# Fitting a minibinder to a DUF116 domain-containing protein

A phenylalanine on a loop near the N terminus marks the binding site on our target, a DUF116 domain-containing protein from Clostridia. Beside it runs a helix rich in isoleucines and aromatic rings, with basic residues toward one end. All structures and outcomes described here are predicted by computer, and none comes from an experiment.

Target sequence: MSKFVGISKDEIRKIFIKINNAYIYSKKYNLNSEDLIILIPHCIQNHNCKLKVTNDIDNCKKCGMCKINELLKLKGKYNVKVFVATGGTLARKIIIDNKPRAVIAVACERDLTSGVKDVKGISVLGVFNSRPYGPCLDTNINIKEIEKAIDFFTKK

Starting binder sequence: LIEEIKKVAKKFKKALKKDDSDPKEVFNLFAMLMMYIFAYLVEKDDPLSEKLKKLAKKFFKQYGFFDRPPSQPIKPKNKKELIKILEELLKVLN

The predicted pose of the binder on its target:
Amino acid sequence: MSKFVGISKDEIRKIFIKINNAYIYSKKYNLNSEDLIILIPHCIQNHNCKLKVTNDIDNCKKCGMCKINELLKLKGKYNVKVFVATGGTLARKIIIDNKPRAVIAVACERDLTSGVKDVKGISVLGVFNSRPYGPCLDTNINIKEIEKAIDFFTKK
Amino acid sequence: LIEEIKKVAKKFKKALKKDDSDPKEVFNLFAMLMMYIFAYLVEKDDPLSEKLKKLAKKFFKQYGFFDRPPSQPIKPKNKKELIKILEELLKVLN
Repeated sequence: MSKFVGISKDEIRKIFIKINNAYIYSKKYNLNSEDLIILIPHCIQNHNCKLKVTNDIDNCKKCGMCKINELLKLKGKYNVKVFVATGGTLARKIIIDNKPRAVIAVACERDLTSGVKDVKGISVLGVFNSRPYGPCLDTNINIKEIEKAIDFFTKK
Repeated sequence: LIEEIKKVAKKFKKALKKDDSDPKEVFNLFAMLMMYIFAYLVEKDDPLSEKLKKLAKKFFKQYGFFDRPPSQPIKPKNKKELIKILEELLKVLN
């Protein structure tokens, strides 16, 4: 009942992303897997891992110490493109280079809001990241939410 | 941005007045309107933003959308009340 009293800008951004996602889920897409990309923040990689997954997510050795292993399973299962980006500039370049029809973007509410507002003509579905150790340190993500989004965009 | 809010609000009101409106189309217009309003709220902290927050609360009461967005469209609780809220919104923007 008092949800709008003293509401922070971060909470407004979260609501914006939730509305954006509800709008996307109300539509029908029937995309091929090549029309969809998944964008993952670099901070999900274990901070002790030296592998260059930003160059190629398949550089991951699948040790299981972070969620990149689970993302590789989704990549193989659905034949979708998955990219790890260090920031908004690289994320936008990936979108420009791949020209997808839809993007599943994992980030914080601020970055997701900026991405949705800046990217035109492409459906950007936002998945909030989890930060159990604080900002940009071993960020966690909800793999089930990502898989649900892939199924939604690609189902007949 | 204010002009986009007006345009969508008018379309939403028109769709609500039709007896045979597709609930998915009505929900799409609701979601578009909320996206534009919240895009304004992200950027602005002025007197209009305070009025828009109060109106957004009234809109979400009709869809139950405020606490979490649904994964699928839902029907509004009261079309006539939504039309009243839309008329109030259009007055605030003029």

The binder's second helix supplies much of the interface, with Phe38 nestled among target Phe4, Ile12, Ile15, Phe16 and Ile19. Its third helix and the following loop also gather around target Phe4. Each trial mutates the baseline, meaning the best design so far.

## Trial 1: Met34 to Leu and Glu43 to Tyr

With Met34 to Leu and Glu43 to Tyr, both in the binder's second helix, the modelled interface deteriorates. Leucine keeps methionine's contact with target Ile19. Tyrosine lies against target Lys117 but, being uncharged, cannot reproduce glutamate's salt bridge to it. The lost charge pair is the likelier cause, although neither mutation is tested alone. The starting design remains the baseline.

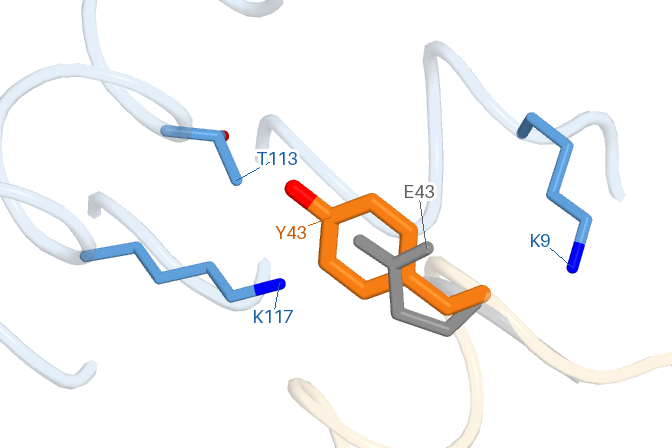
Glu43 to Tyr near target Lys9, Thr113 and Lys117, with the old side chain gray, the new one orange and target residues blue. Dashes in these pictures mark polar contacts in a single prediction; some don't hold up in repeat predictions, and the text doesn't count them.

## Trial 2: Pro69 to Val and Pro73 to Leu

The loop mutations Pro69 to Val and Pro73 to Leu make the modelled interface deteriorate. The prolines only graze target Ala22 and Ser26, respectively, and their replacements make no lasting contact. Elsewhere, binder Phe60 loses target Phe4 and Ile19, and binder Lys53 loses target Ile7. Because proline restricts the backbone, these residues may help hold neighboring parts of the binder in position. Both prolines stay.

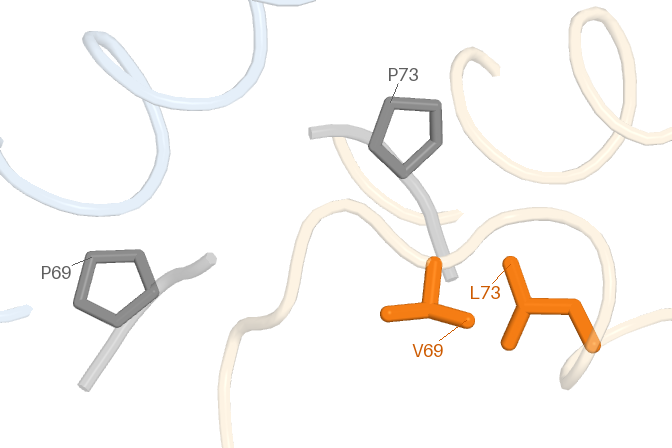
Pro69 to Val and Pro73 to Leu, with the old binder overlaid on the new pose and no target residue close enough to draw.

## Trial 3: Phe38 to Tyr and Ala56 to Tyr

When Phe38 to Tyr in the second helix accompanies Ala56 to Tyr in the third, the modelled interface deteriorates. Binder residue 38 leaves target Phe4, Ile15 and Ile19 and forms a hydrogen bond to target Thr113. Binder residue 56 trades its contact with target Phe4 for packing against Ile12 and Ile15 and hydrogen bonds to the backbone of Ile12 and Phe16.

The whole binder shifts, gaining some contacts but losing others, including the backbone hydrogen bond from its Leu41 to target Lys9. The added bulk and polarity probably fit this hydrophobic cluster poorly, and neither mutation is kept.

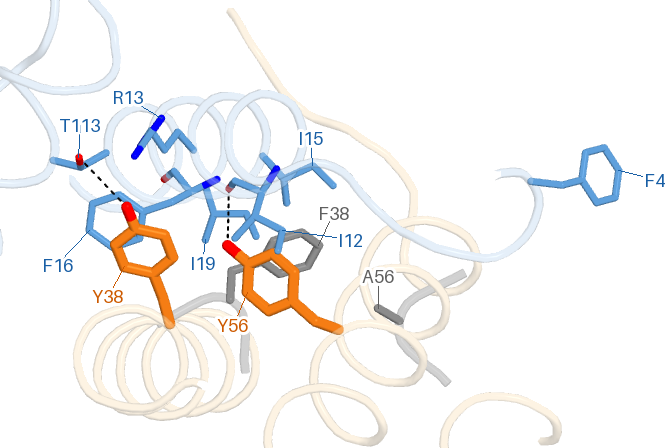
Phe38 to Tyr and Ala56 to Tyr among target Phe4, Ile12, Ile15, Phe16, Ile19 and Thr113.

## Trial 4: Phe27 to Ile and Lys44 to Arg

Phe27 to Ile in the second helix is paired with Lys44 to Arg in the next loop, and the modelled interface deteriorates sharply. The phenylalanine ring covers target Ala22 and Ser26, whereas the shorter isoleucine merely brushes Ser26. Binder Lys53 also loses target Ile7. Arginine preserves the backbone hydrogen bond to target Lys9, so suspicion falls on the missing ring, though the pairing prevents a firm assignment. The baseline stands.

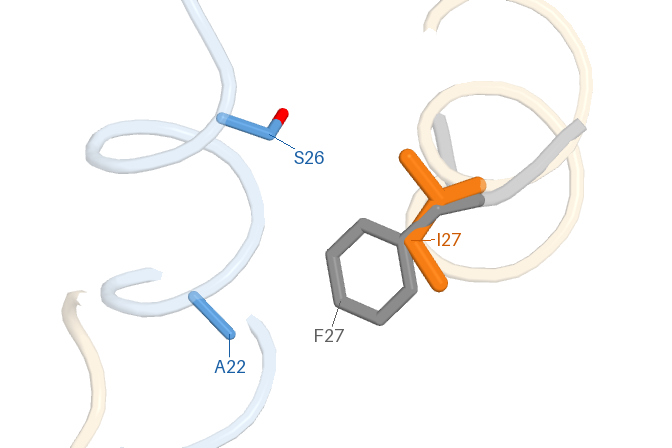
Phe27 to Ile beside target Ala22 and Ser26.

## Trial 5: Val42 to Ile and Lys57 to Asp

With Val42 to Ile in the second helix and Lys57 to Asp in the third, the modelled interface improves. Isoleucine keeps the backbone hydrogen bond to target Lys9 and the contact with Arg13, while exchanging target Thr113 for the more hydrophobic Phe16. Aspartate stays against target Phe4, touches Ser2 in place of Met1, and hydrogen bonds to the backbone of Lys3. Binder Met35 gains target Phe16 and loses Tyr23, while binder Phe60 loses target Ile15.

Better nonpolar packing, the new hydrogen bond or both could explain the gain. The two mutations enter the baseline.

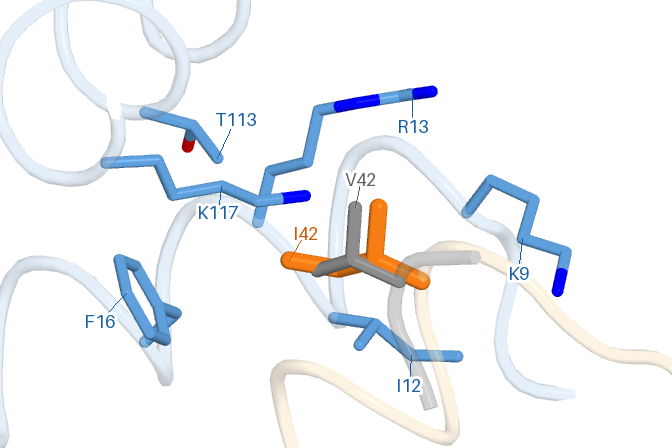
Val42 to Ile among target Lys9, Ile12, Arg13, Phe16, Thr113 and Lys117.

## Trial 6: Lys24 to Ile and Asp57 to Tyr

Lys24 to Ile in the second helix and Asp57 to Tyr in the third leave the modelled interface about the same. Hydrogen bonds to the target backbone disappear at Ser26 and Lys3. However, tyrosine lies along target Ser2, Lys3 and Phe4, and binder Phe60 regains target Ile15. Packing may offset the lost polar contacts. Neither mutation is adopted.

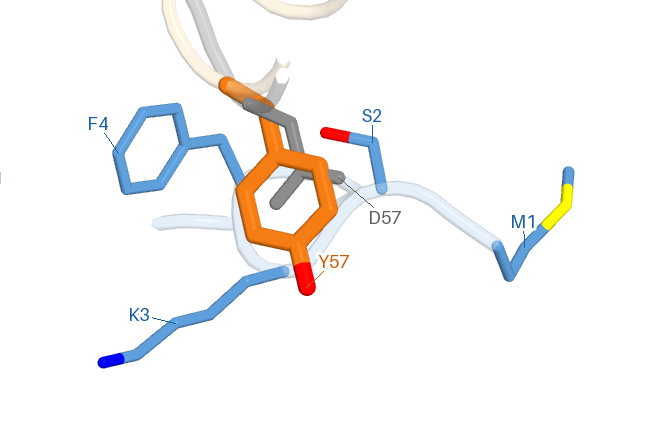
Asp57 to Tyr beside target Met1, Ser2, Lys3 and Phe4.

## Trial 7: Phe66 to Met and Ser71 to Thr

After the loop mutations Phe66 to Met and Ser71 to Thr, the modelled interface holds steady. The ring at binder position 66 reaches target Lys3, Phe4 and Ile15, while methionine retains only Ile15. Threonine gives up serine's faint touch on target Tyr25. The lost contacts appear dispensable, but with no gain the baseline is retained.

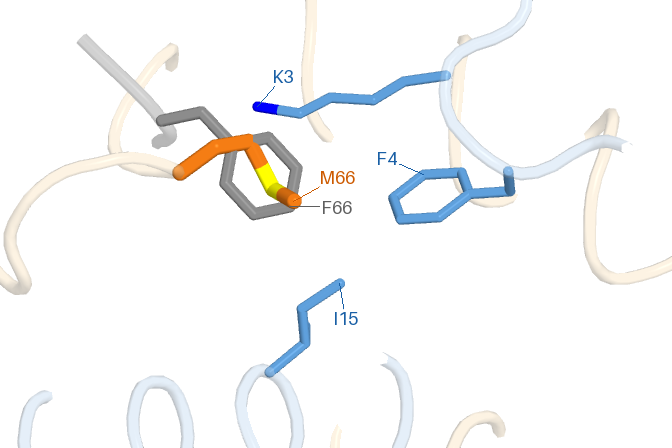
Phe66 to Met near target Lys3, Phe4 and Ile15.

## Trial 8: Asn28 to Gln and Pro73 to Gly

Asn28 to Gln in the second helix is paired with Pro73 to Gly in a loop, and the modelled interface improves. Glutamine preserves asparagine's packing against target Tyr23 and its hydrogen bond to Ser26, and also bonds to that serine's backbone. Its extra methylene plausibly gives the amide the necessary reach. Binder position 73 makes no stable target contact before or after, although glycine could contribute by freeing the loop. Both mutations are carried forward.

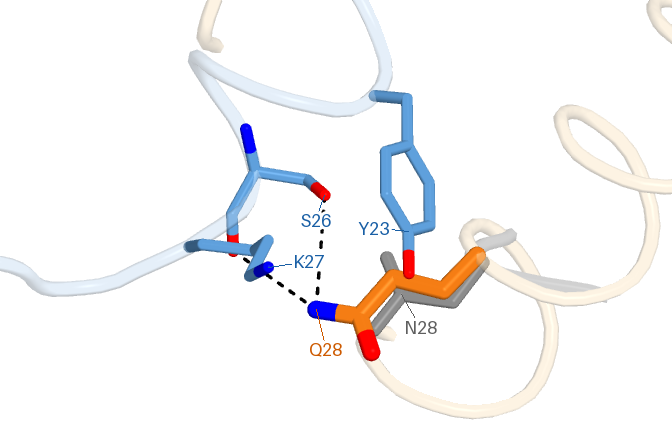
Asn28 to Gln beside target Tyr23, Ser26 and Lys27.

## Trial 9: Met34 to Gln and Ala39 to Ser

Met34 to Gln and Ala39 to Ser, both in the second helix, make little difference to the modelled interface. Glutamine still rests on target Ile19, presumably through its methylene groups. Where alanine skims target Phe16, serine hydrogen bonds to target Lys117. Binder Asp45 gains a salt bridge to target Lys9, and binder Phe60 replaces Phe66 against target Ile15. The new polar contacts may only repay the cost of displacing water. The baseline stays.

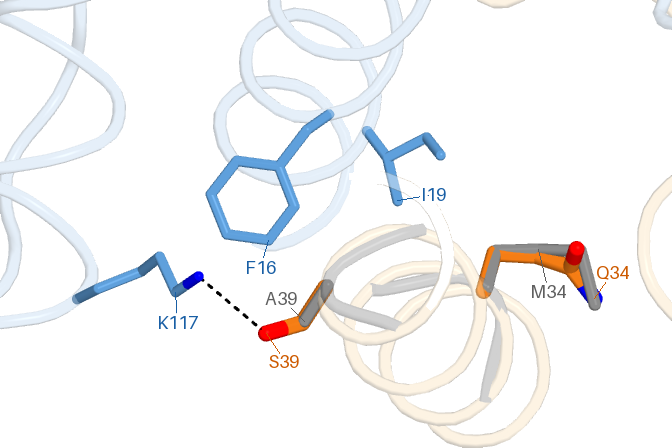
Ala39 to Ser and Met34 to Gln with target Phe16, Ile19 and Lys117.

## Trial 10: Lys10 to Arg and Ala39 to Ser

Combining Lys10 to Arg with Ala39 to Ser leaves the modelled interface essentially unchanged. Position 10, in the binder's first helix, has no lasting target contact with either side chain. Serine now only grazes target Phe16 and Lys117, suggesting that its earlier hydrogen bond is marginal. Binder Phe60 again picks up target Ile15, and the mutations are set aside.

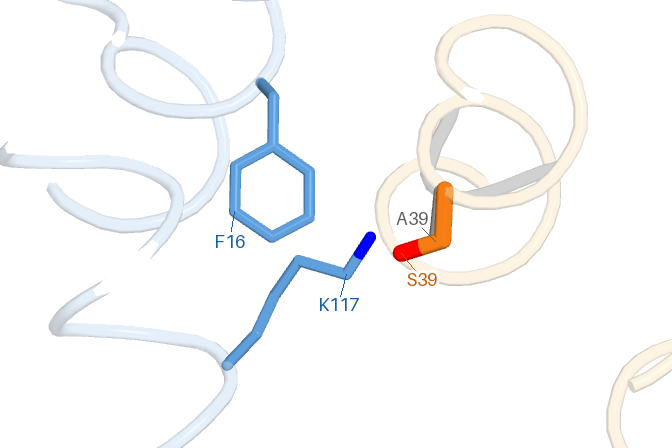
Ala39 to Ser near target Phe16 and Lys117.

## Trial 11: Ala39 to Ser and Lys44 to Asn

With Ala39 to Ser and Lys44 to Asn, the modelled interface neither improves nor deteriorates. Serine again sits at the fringe of target Phe16 and Lys117. Binder residue 44 bonds to target Lys9 through its backbone, which asparagine supplies just as lysine does. The baseline is kept.

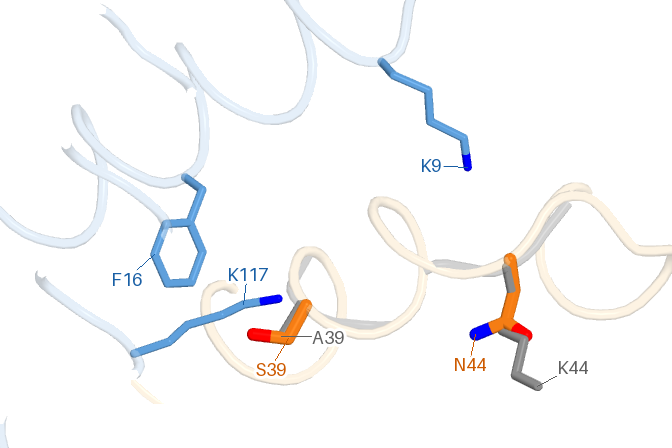
Lys44 to Asn and Ala39 to Ser with target Lys9, Phe16 and Lys117.

## Trial 12: Lys44 to Asn and Phe65 to Leu

The loop mutations Lys44 to Asn and Phe65 to Leu give a modelled interface on a par with the baseline. The backbone bond to target Lys9 persists, and leucine covers target Ile19 and Ala22 as phenylalanine does, so an aliphatic side chain seems sufficient here. Binder Ile42 additionally reaches target Ile12. Neither mutation is retained.

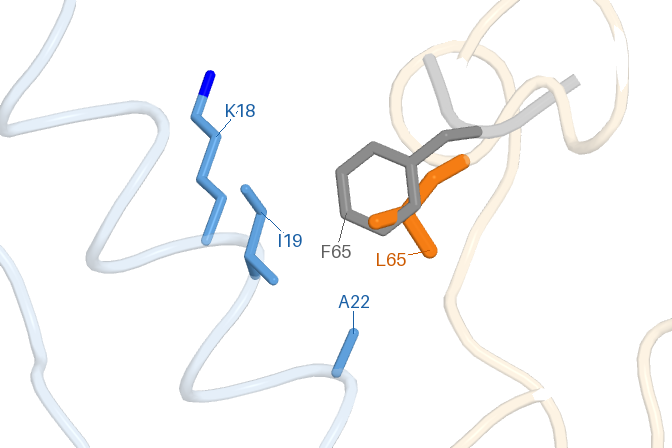
Phe65 to Leu beside target Lys18, Ile19 and Ala22.

## Trial 13: Asp20 to Asn and Val26 to Ile

Asp20 to Asn in a binder loop and Val26 to Ile in the second helix have no appreciable effect on the modelled interface. Neither position engages the target steadily before or after mutation, which is consistent with that outcome. The baseline carries on.

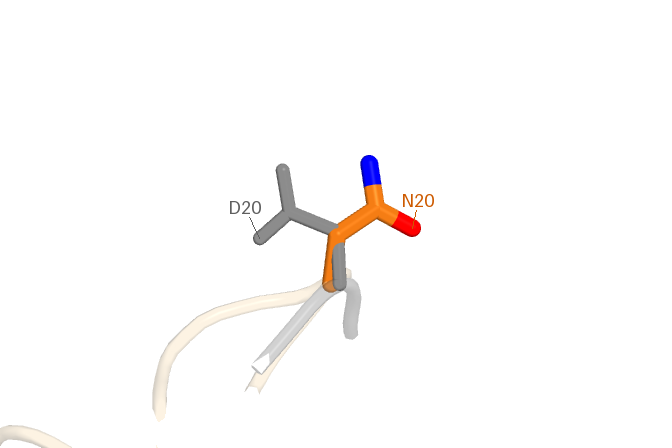
Asp20 to Asn, with no target residue near enough to show.

## Trial 14: Ile42 to Leu and Asp57 to Ser

Under Ile42 to Leu and Asp57 to Ser, the modelled interface stays roughly level. Leucine keeps target Lys9 and Arg13 but exchanges Phe16 for Ile12. Serine remains against target Ser2 and Phe4 without bonding to the Lys3 backbone, and binder Lys44 loses its bond to target Lys9. As in trial 6, the aspartate's hydrogen bond appears nonessential. The baseline keeps Ile42 and Asp57.

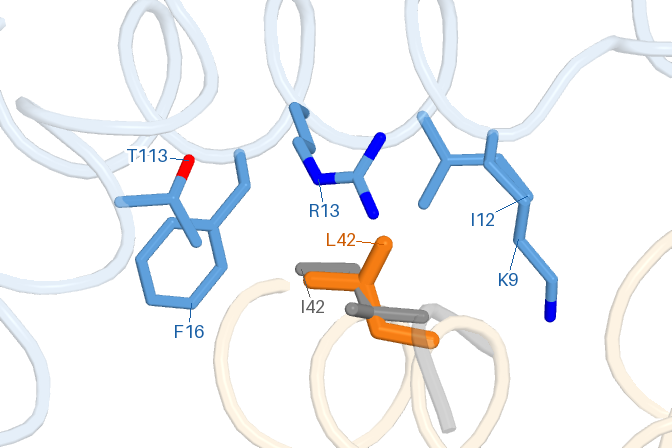
Ile42 to Leu among target Lys9, Ile12, Arg13, Phe16 and Thr113.

## Trial 15: Phe38 to Ile and Ala39 to Ile

The adjacent mutations Phe38 to Ile and Ala39 to Ile leave the modelled interface about as good as before. Binder residue 38 retains only target Phe4 and Phe16, while the enlarged residue 39 presses against target Phe16 and Lys117. Binder Phe30 and Ala31 replace Met34 on target Ile19, binder Leu41 moves from target Ile12 to Phe4, and binder Ile42 loses target Phe16. This hydrophobic repacking may compensate for the missing ring. The pair is not adopted.

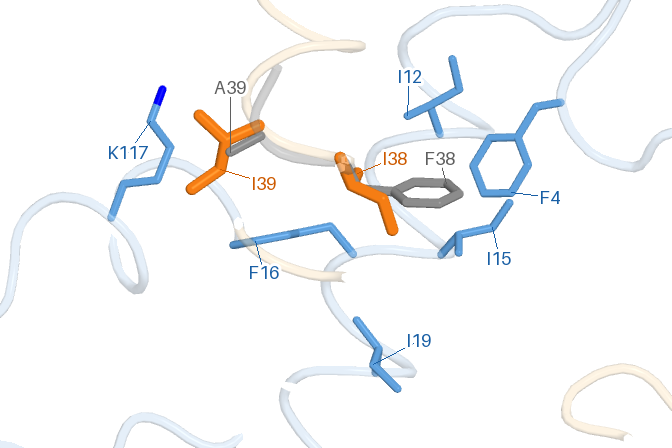
Phe38 to Ile and Ala39 to Ile among target Phe4, Ile12, Ile15, Phe16, Ile19 and Lys117.

## Trial 16: Phe65 to Lys and Phe66 to Tyr

Following Phe65 to Lys and Phe66 to Tyr, the modelled interface shows no clear gain or loss. Lysine lets go of target Ile19 and Ala22, but residue 66 leaves target Lys3, Phe4 and Ile15 to cover them. Binder Pro69 also meets target Ala22 and Tyr25, and binder Ile42 reaches target Ile12. The loop apparently rearranges to keep this nonpolar patch covered. The baseline stands.

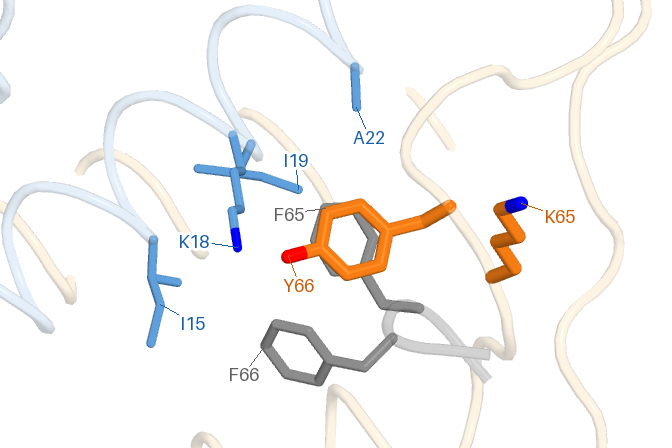
Phe66 to Tyr and Phe65 to Lys near target Ile15, Lys18, Ile19 and Ala22, with the old binder overlaid on the new pose.

## Trial 17: Ala39 to Val and Glu43 to Asp

With Ala39 to Val and Glu43 to Asp in the second helix, the modelled interface is much the same. Valine makes fuller contact with target Phe16 than alanine does and reaches Lys117, without evident benefit. Aspartate, though shorter than glutamate, preserves the salt bridge to target Lys117. Read alongside trial 1, this suggests that charge matters more than length at binder position 43. Neither mutation is kept.

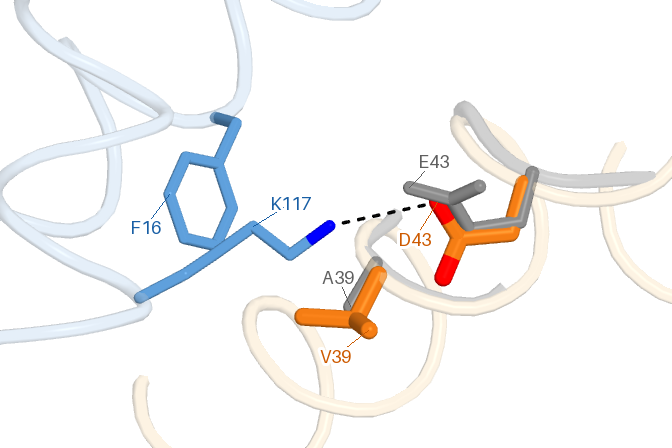
Glu43 to Asp and Ala39 to Val beside target Phe16 and Lys117.

## What this target wants from a binder

The best design comes from trial 8 and carries Asn28 to Gln, Val42 to Ile, Lys57 to Asp and Pro73 to Gly. Its modelled interface improves on the starting one and is predicted with confidence.

Final binder sequence: LIEEIKKVAKKFKKALKKDDSDPKEVFQLFAMLMMYIFAYLIEKDDPLSEKLKKLADKFFKQYGFFDRPPSQGIKPKNKKELIKILEELLKVLN

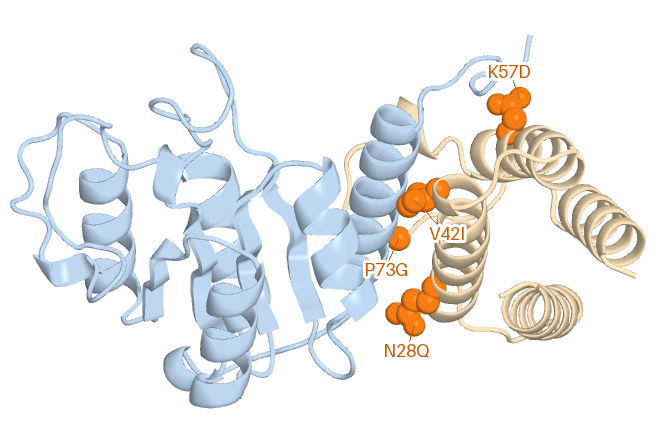
The final complex, with the target pale blue, the binder pale orange and side chains that differ from the start as orange spheres.

The predictions favor a broad hydrophobic face against target Phe4, Ile12, Ile15, Phe16 and Ile19. Binder Phe38 sits at its center, supported by Met34, Met35, Leu41, Phe60, a small Ala56, and isoleucine or leucine at 42. A large, mostly nonpolar loop residue at 65 or 66 covers target Ile19 and Ala22.

At one end of this face, the predictions favor an aromatic ring at binder position 27 and a glutamine at 28 that hydrogen bonds to target Ser26. At the other, they favor an acidic residue at binder position 43 for target Lys117, with the nearby backbone bonding to target Lys9. Binder positions 39 and 57 accept varied side chains.

The changes to avoid are inferred from paired mutations. The strongest warning is against losing the ring at binder position 27, followed by removing the charge at 43, placing tyrosines at both 38 and 56, and replacing prolines 69 and 73 together with branched hydrophobic residues.